The binder covered a largely helical face of a DUF982 domain-containing protein from Hyphomicrobiales, where aromatic and aliphatic side chains lay among acidic ones beside a short loop.

Target sequence: MRDSWETPVKVMFNGDTRDSASTMDAADCVFSCCPEESGPVYDTAMRCFAEVFDERQSPTKARDAFVELIESSPSIEIVATR

Starting minibinder sequence: MSLLEEYRDEFIELQVKFFELEGEEREEVLEEIKEVFNELVEQFKEEGNEELVELVREYFEKFQRLINKGRSSEESLAEAKVAFAIFERKYNQ

Co-folded model of the target and the binder:
């Protein structure tokens, strides 16, 4: 199963937008936009990402974890992709 | 064969050992990890590839930050795996 999401997640950070269409894209986004993030939501996302990379988790679960992390972060927001 | 591929297995093994160990043995493995990073930096400098030198330094800085967050070894290893995967992606671009 390829690491690709049917519906990308677009986020806005510091006036810039980024599209994440895979677990790898999401992980890169988190490290670029949230370098000092911490806490149980962050750690859960990291675990999900690592599990996808080890082929022990569905990419869809990683997308859900990424969305939850962004929604819990005050400095980043999800932008509708329409 | 890329330079990272020559060191990849050693580095991955050292990371697993680091997160499995405690105390003095853990610190000794950390020093071995630092040596691997220093060797990579020096070899990329010799090749004149300053972009890869910066990439390795950024990754190592991230690695040091994540091991100092005061979390369980399981949580730290998961983040370390994610950080390494991103590093490999950028290295292979």
């Amino acid at each position: 199963m390829r690491d690709s999401w049917e519906t990308p997640v677009k986020v806005m950070f510091n006036g810039d937008t980024r599209d994440s269409a895979s677990t790898m894209d999401a992980a890169d986004c988190v490290f670029s936009c949230c370098p000092e993030e911490s806490g149980p939501v962050y750690d859960t996302a990291m675990r999900c990402f690592a599990e996808v990379f080890d082929e022990r988790q569905s990419p869809t679960k990683a997308r859900d974890a990424f969305v939850e992390l962004i929604e819990s972060s005050p400095s980043i927001e999800i932008v509708a992709t329409r | 064969m890329s330079l990272l591929e020559e060191y990849r297995d050693e580095f991955i093994e050292l990371q697993v050992k680091f997160f499995e160990l405690e105390g003095e043995e853990r610190e000794e493995v950390l020093e071995e990890i630092k040596e691997v990073f220093n060797e990579l930096v020096e070899q990329f400098k010799e090749e004149g590839n300053e972009e890869l030198v910066e990439l390795v330094r950024e990754y190592f800085e991230k690695f040091q930050r994540l091991i100092n967050k005061g979390r369980s070894s399981e949580e730290s290893l998961a983040e370390a795996k994610v950080a390494f995967a991103i590093f490999e992606r950028k290295y292979n671009q």

All structures were predicted, and every verdict on binding came from computation on those models rather than from measurement.

At the start, the binder's helix 4 lay across the target's F31, M46, F49, A50 and F53, with helix 3 near the loop containing P35, E36 and E37. Each mutant of the binder was compared with the reference, the best design up to that point, and mutations were carried forward only when a mutant replaced it.

The predicted effect of K81R with I86V on binding was neutral. On helix 4, arginine kept the lysine's salt bridge to the target's D54 and added a hydrogen bond to the backbone of F53. Valine still reached the target's A27, D28 and F31, so these conservative changes preserved the main interactions.

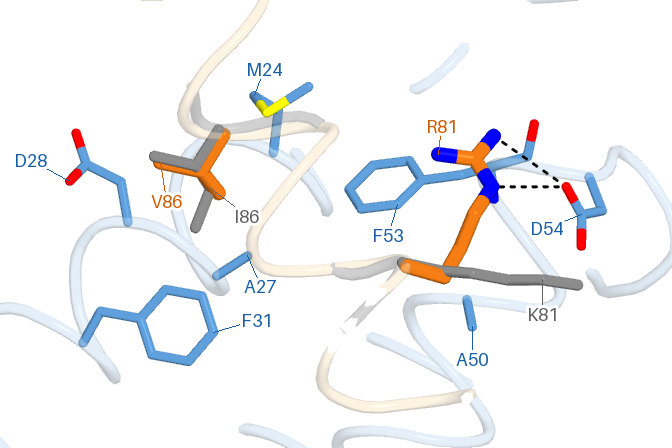
I86V and K81R near the target's A27, D28, F31, A50, F53 and D54, with old side chains gray, new ones orange and target residues blue. Here and below, any dashes link polar atoms that lie close in one sampled model; a bond that most other predictions lack is treated as absent in the text.

Modelling L66I suggested unchanged binding. Neither leucine nor isoleucine at this helix 3 position touched the target consistently, which probably left the swap little to influence.

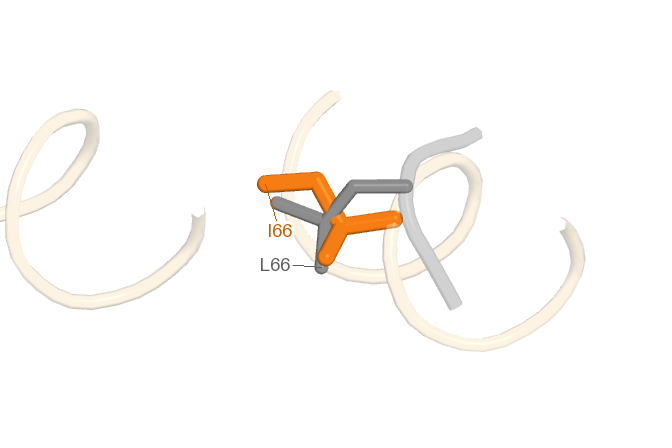
L66I, with no target residue close enough to be drawn.

For E79T, predicted binding was about level with the reference. The glutamate on helix 4 had hydrogen-bonded to the target's Y42 and rested against Y42 and M46, whereas the shorter threonine only grazed F31 and M46. Those glutamate contacts appeared dispensable in the starting design.

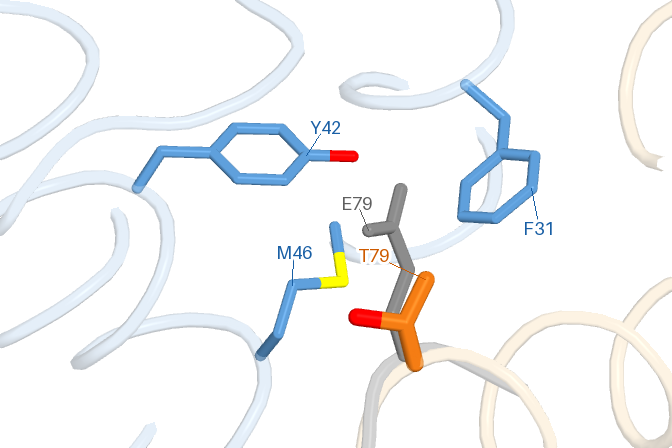
E79T beside the target's F31, Y42 and M46.

It seemed that E58R left predicted affinity higher. The glutamate on helix 3 had made no lasting contact, but arginine reached the target's P35. Along the same helix, the binder's K62 left the target's F31 to lie against Y42 and hydrogen-bond to the E37 backbone, a bond the binder's K69 gave up. The binder's R65 also formed a salt bridge with the target's E36. Replacing a negative charge with a positive one plausibly helped helix 3 settle against this acidic loop. This mutant became the reference.

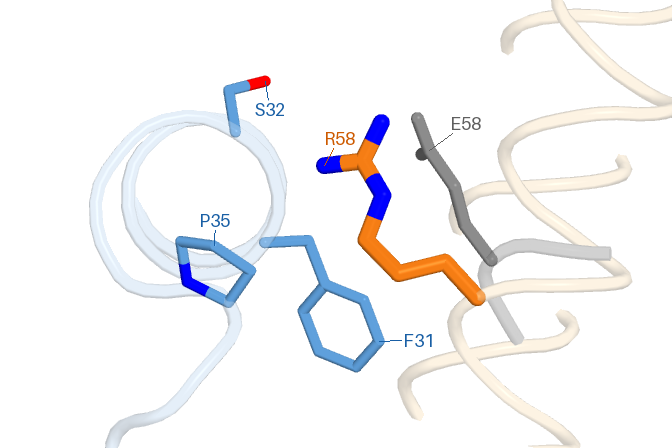
E58R near the target's F31, S32 and P35, with the old binder laid onto the new pose.

The computed effect of R71F with E79K was detrimental. Phenylalanine in the binder's loop lost the arginine's salt bridge to the target's D43. Lysine 79 picked up D43 and the E37 backbone, but the binder's K62 lost its hydrogen bonds to the target's Y42 and the backbones of P35 and E37. Either mutation could have been responsible.

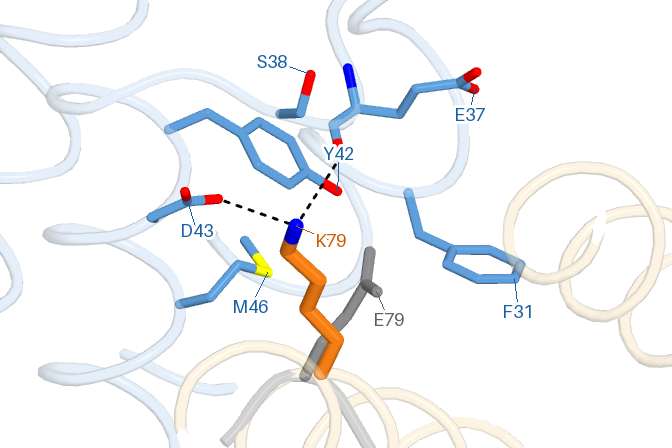
E79K among the target's F31, E37, Y42, D43 and M46.

Evaluating E79Y suggested much poorer binding. Tyrosine still lay against the target's Y42 and M46 but made no hydrogen bond to Y42, and the binder's K62 lost its hold on Y42 and E37. Since the small threonine had been tolerated earlier, the bulky ring may have done its harm by displacing K62.

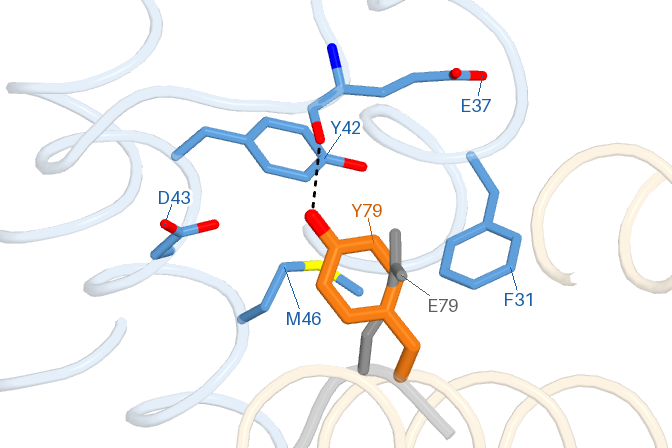
E79Y with the target's E37, Y42, D43 and M46.

With R58H and V82I, predicted binding fell far below the reference. Histidine lost the arginine's contact with the target's P35 and merely brushed F31, while the binder's K62 lost its backbone hydrogen bonds to the target loop. Isoleucine on helix 4 touched the same hydrophobic residues as valine. The loosened loop contacts offered one explanation, though crowding from the extra methyl group could not be excluded.

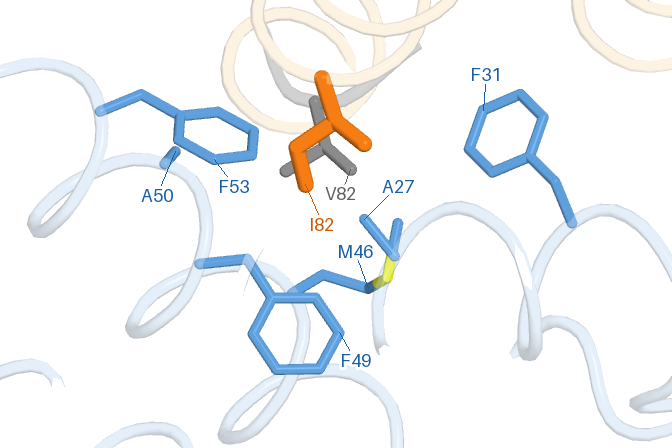
V82I among the target's F31, M46, F49, A50 and F53.

L66F with K90Q appeared to leave modelled affinity much lower. Phenylalanine 66 reached the target's F31, where leucine had only skimmed S38, but the binder's K62 again lost hydrogen bonds. On helix 4, neutral glutamine gave up the lysine's salt bridge to the target's D28. The new aromatic contact evidently did not offset these losses.

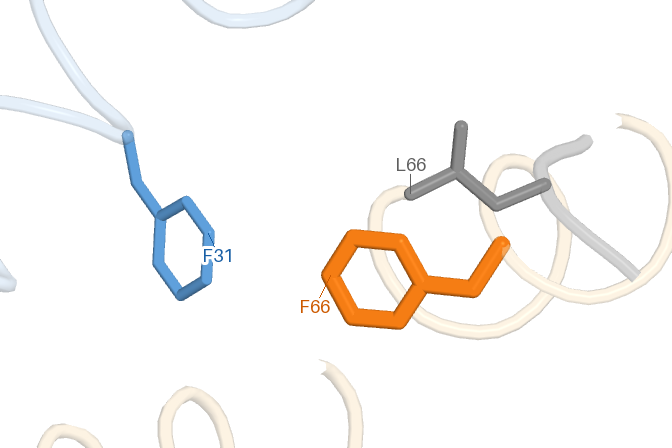
L66F beside the target's F31, with the old binder laid onto the new pose.

The predicted effect of R71L with R89K was unfavorable. Leucine could not replace the salt bridge to the target's D43. On helix 4, arginine 89 had paired with both D25 and D28 of the target, whereas lysine, with its more compact charged group, held only D28. Both mutations thus removed charge pairs, and their costs could not be separated.

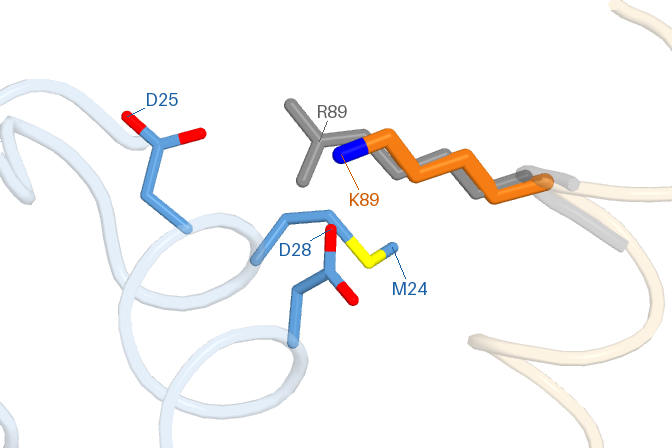
R89K near the target's M24, D25 and D28.

Modelling E61R with E75A suggested better binding. Glutamate 75 on helix 4 had sat close to the target's D43, and alanine kept that contact without the repulsion between like charges. Position 61 on helix 3 had no stable contact before or after, though arginine might have suited the acidic surface at a distance. The binder's R58 also gained a hydrogen bond to the backbone of the target's F31. Neither mutation was tested alone, and both joined E58R in the new reference.

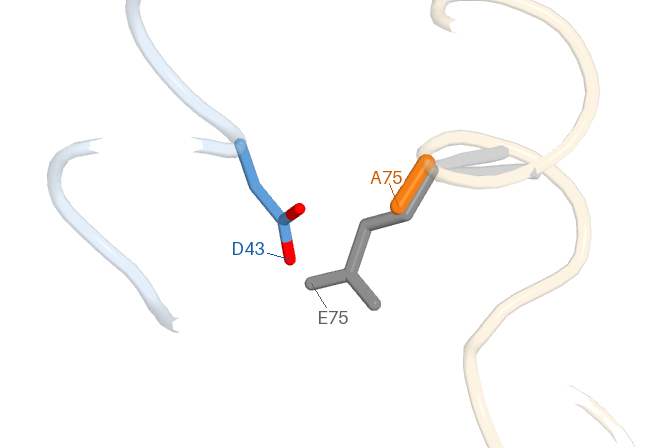
E75A next to the target's D43.

For K62A with A85I, predicted binding was greatly weakened. Lysine 62 had hydrogen-bonded to the target's Y42 and the backbones of P35 and E37, and alanine did none of this. The binder's R58 also slipped off P35. Isoleucine 85 on helix 4 touched the target's M24 and F53, just as alanine had. Losing the lysine was the more visible damage, although the added bulk may have contributed.

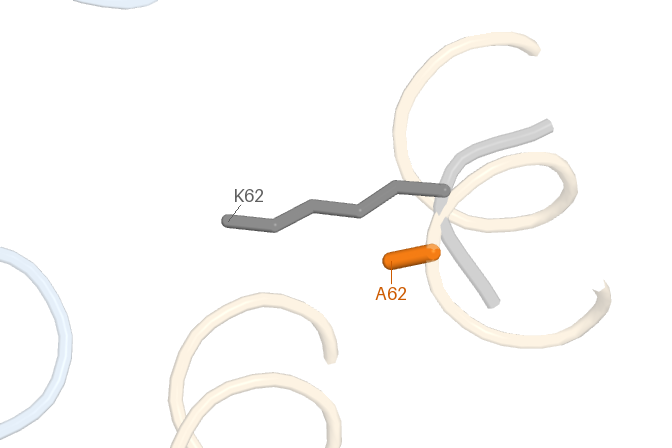
K62A, with the old binder laid onto the new pose and no target residue close enough to be drawn.

It seemed that E79K alone left predicted affinity far lower. Lysine stayed against the target's Y42 but lost the hydrogen bond to it and the contact with M46. The binder's K62 let go of its bonds to Y42 and E37, and R58 left P35. A long cationic side chain here may have repelled or displaced K62, however acidic the target.

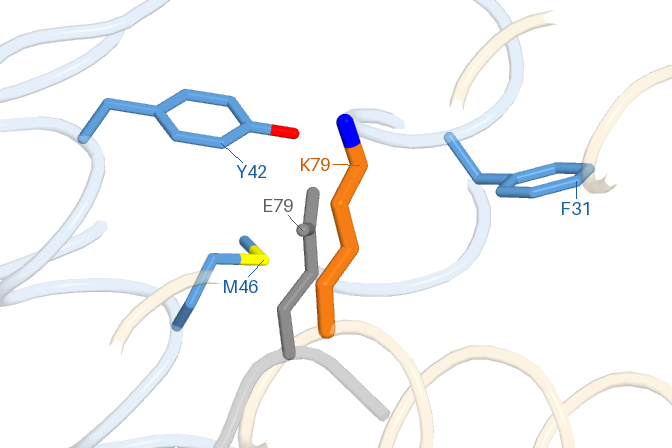
E79K near the target's F31, Y42 and M46.

The computed effect of E74P with V82A was strongly detrimental. Valine 82 had nestled among the target's F31, M46, F49, A50 and F53, but alanine reached only F31, probably leaving the patch underfilled. Position 74 made no persistent contact in either form, though proline could have altered the backbone of helix 4.

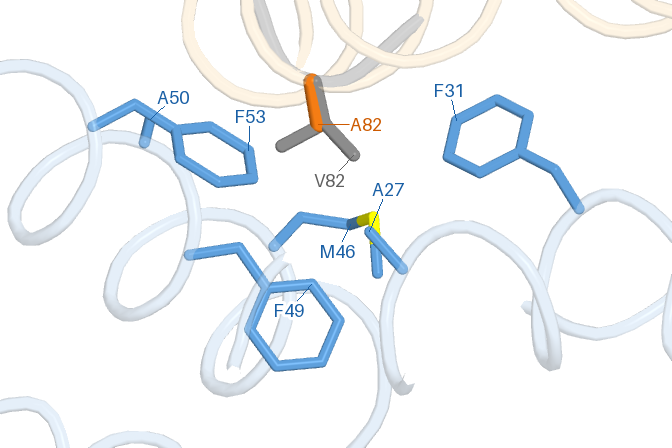
V82A facing the target's F31, M46, F49, A50 and F53.

Evaluating V82A with A83L suggested poorer binding. Alanine 82 again touched only the target's F31, and the neighboring leucine, like the alanine it replaced, also met only F31. The binder's R89 lost its salt bridge to the target's D28. Extra bulk next door did not restore the valine's contacts.

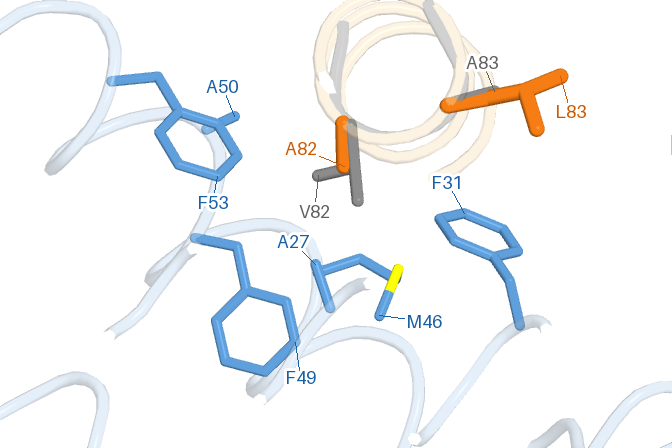
V82A and A83L by the target's A27, F31, M46 and F53.

With R58Q and I86K, predicted binding dropped below the reference. Glutamine made only glancing contact with the target's F31 and P35, losing the arginine's backbone hydrogen bond. Lysine 86 gave up the target's A27 and paired with D28, but the binder's K90 lost its own bridge to D28. One salt bridge had apparently just replaced another.

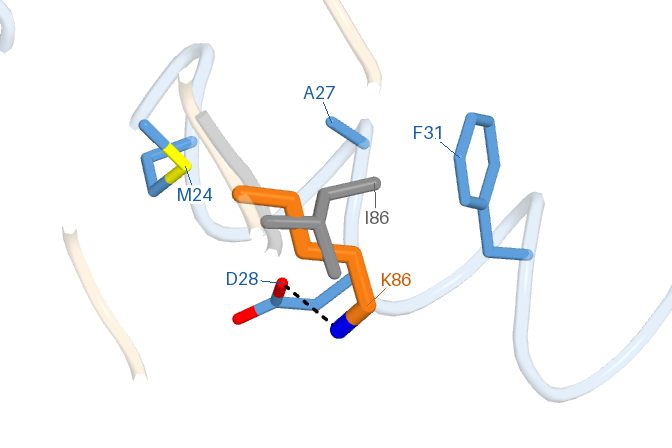
I86K near the target's A27, D28 and F31.

A78V with E79R appeared to leave modelled affinity lower. Valine on helix 4 touched the target's M46 instead of R47. Arginine 79 traded the hydrogen bond with the target's Y42 for a salt bridge to D43 and a bond to the E37 backbone. Meanwhile, the binder's R58 and K62 both lost P35, consistent with a large residue at 79 disturbing helix 3, although the valine's share was unknown.

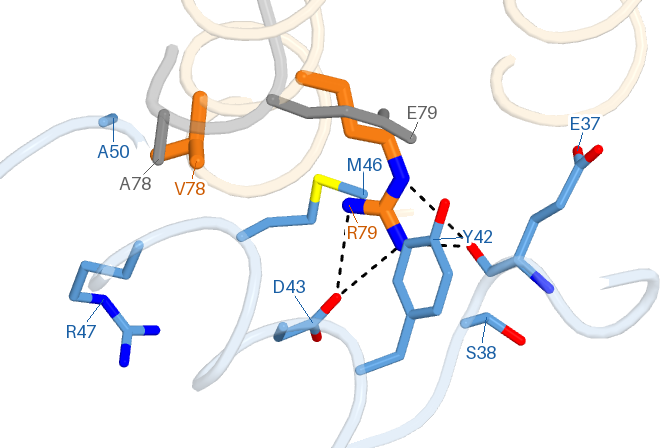
E79R and A78V among the target's E37, Y42, D43, M46 and R47.

The predicted effect of R71Q was detrimental. Glutamine still hydrogen-bonded to the target's D43 but could not form a salt bridge, and the binder's E79 lost contact with the target's M46. This single mutation suggested that the positive charge at 71 mattered, in keeping with the earlier phenylalanine and leucine mutants.

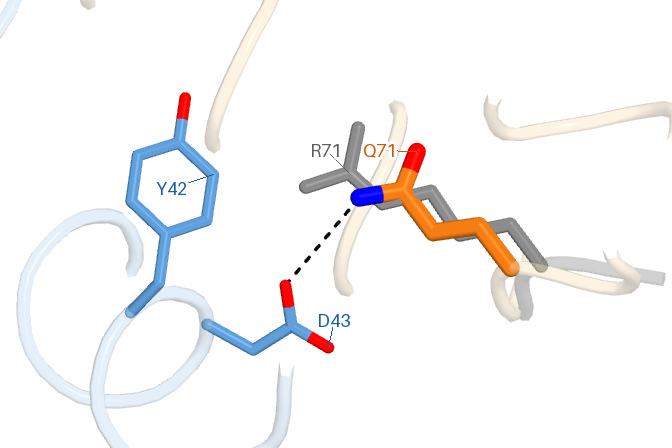
R71Q beside the target's Y42 and D43.

The best design overall carried E58R, E61R and E75A. It had a confidently modelled interface and was predicted to bind far better than the starting design.

Final sequence: MSLLEEYRDEFIELQVKFFELEGEEREEVLEEIKEVFNELVEQFKEEGNEELVELVRRYFRKFQRLINKGRSSEASLAEAKVAFAIFERKYNQ

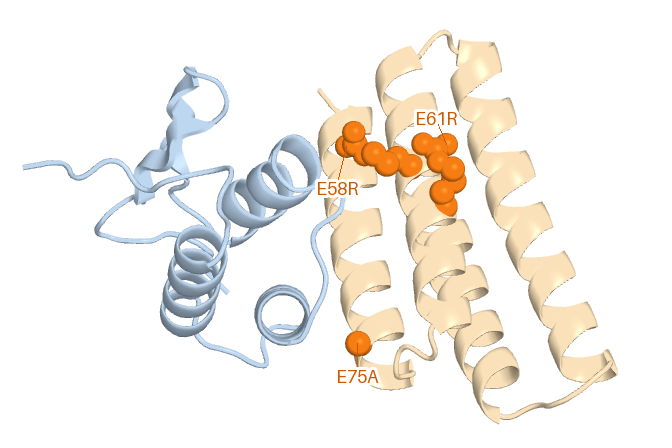
The final complex, with the target pale blue, the binder pale orange and the side chains that differ from the start as orange spheres.

The predictions favored a snug hydrophobic center ringed by well-placed positive charges. At the center, the binder's V82 met the target's F31, M46, F49, A50 and F53, flanked by A83, A85 and isoleucine or valine at 86. Mutants with a smaller or larger residue at 82 fared worse, though each carried a second mutation.

Around that center, the models favored the binder's R58 and K62 against the target loop, R65 by E36 and R71 by D43, with a basic residue at 81 for D54, and R89 and K90 for D25 and D28. They also favored alanine at 75 together with arginine at 61, in place of glutamates. Position 79 did best as glutamate, with threonine tolerated in the starting design. The changes to avoid were bulky or basic residues at 79, loss of the charge at 71, and new contacts bought at the expense of K62's hydrogen bonds.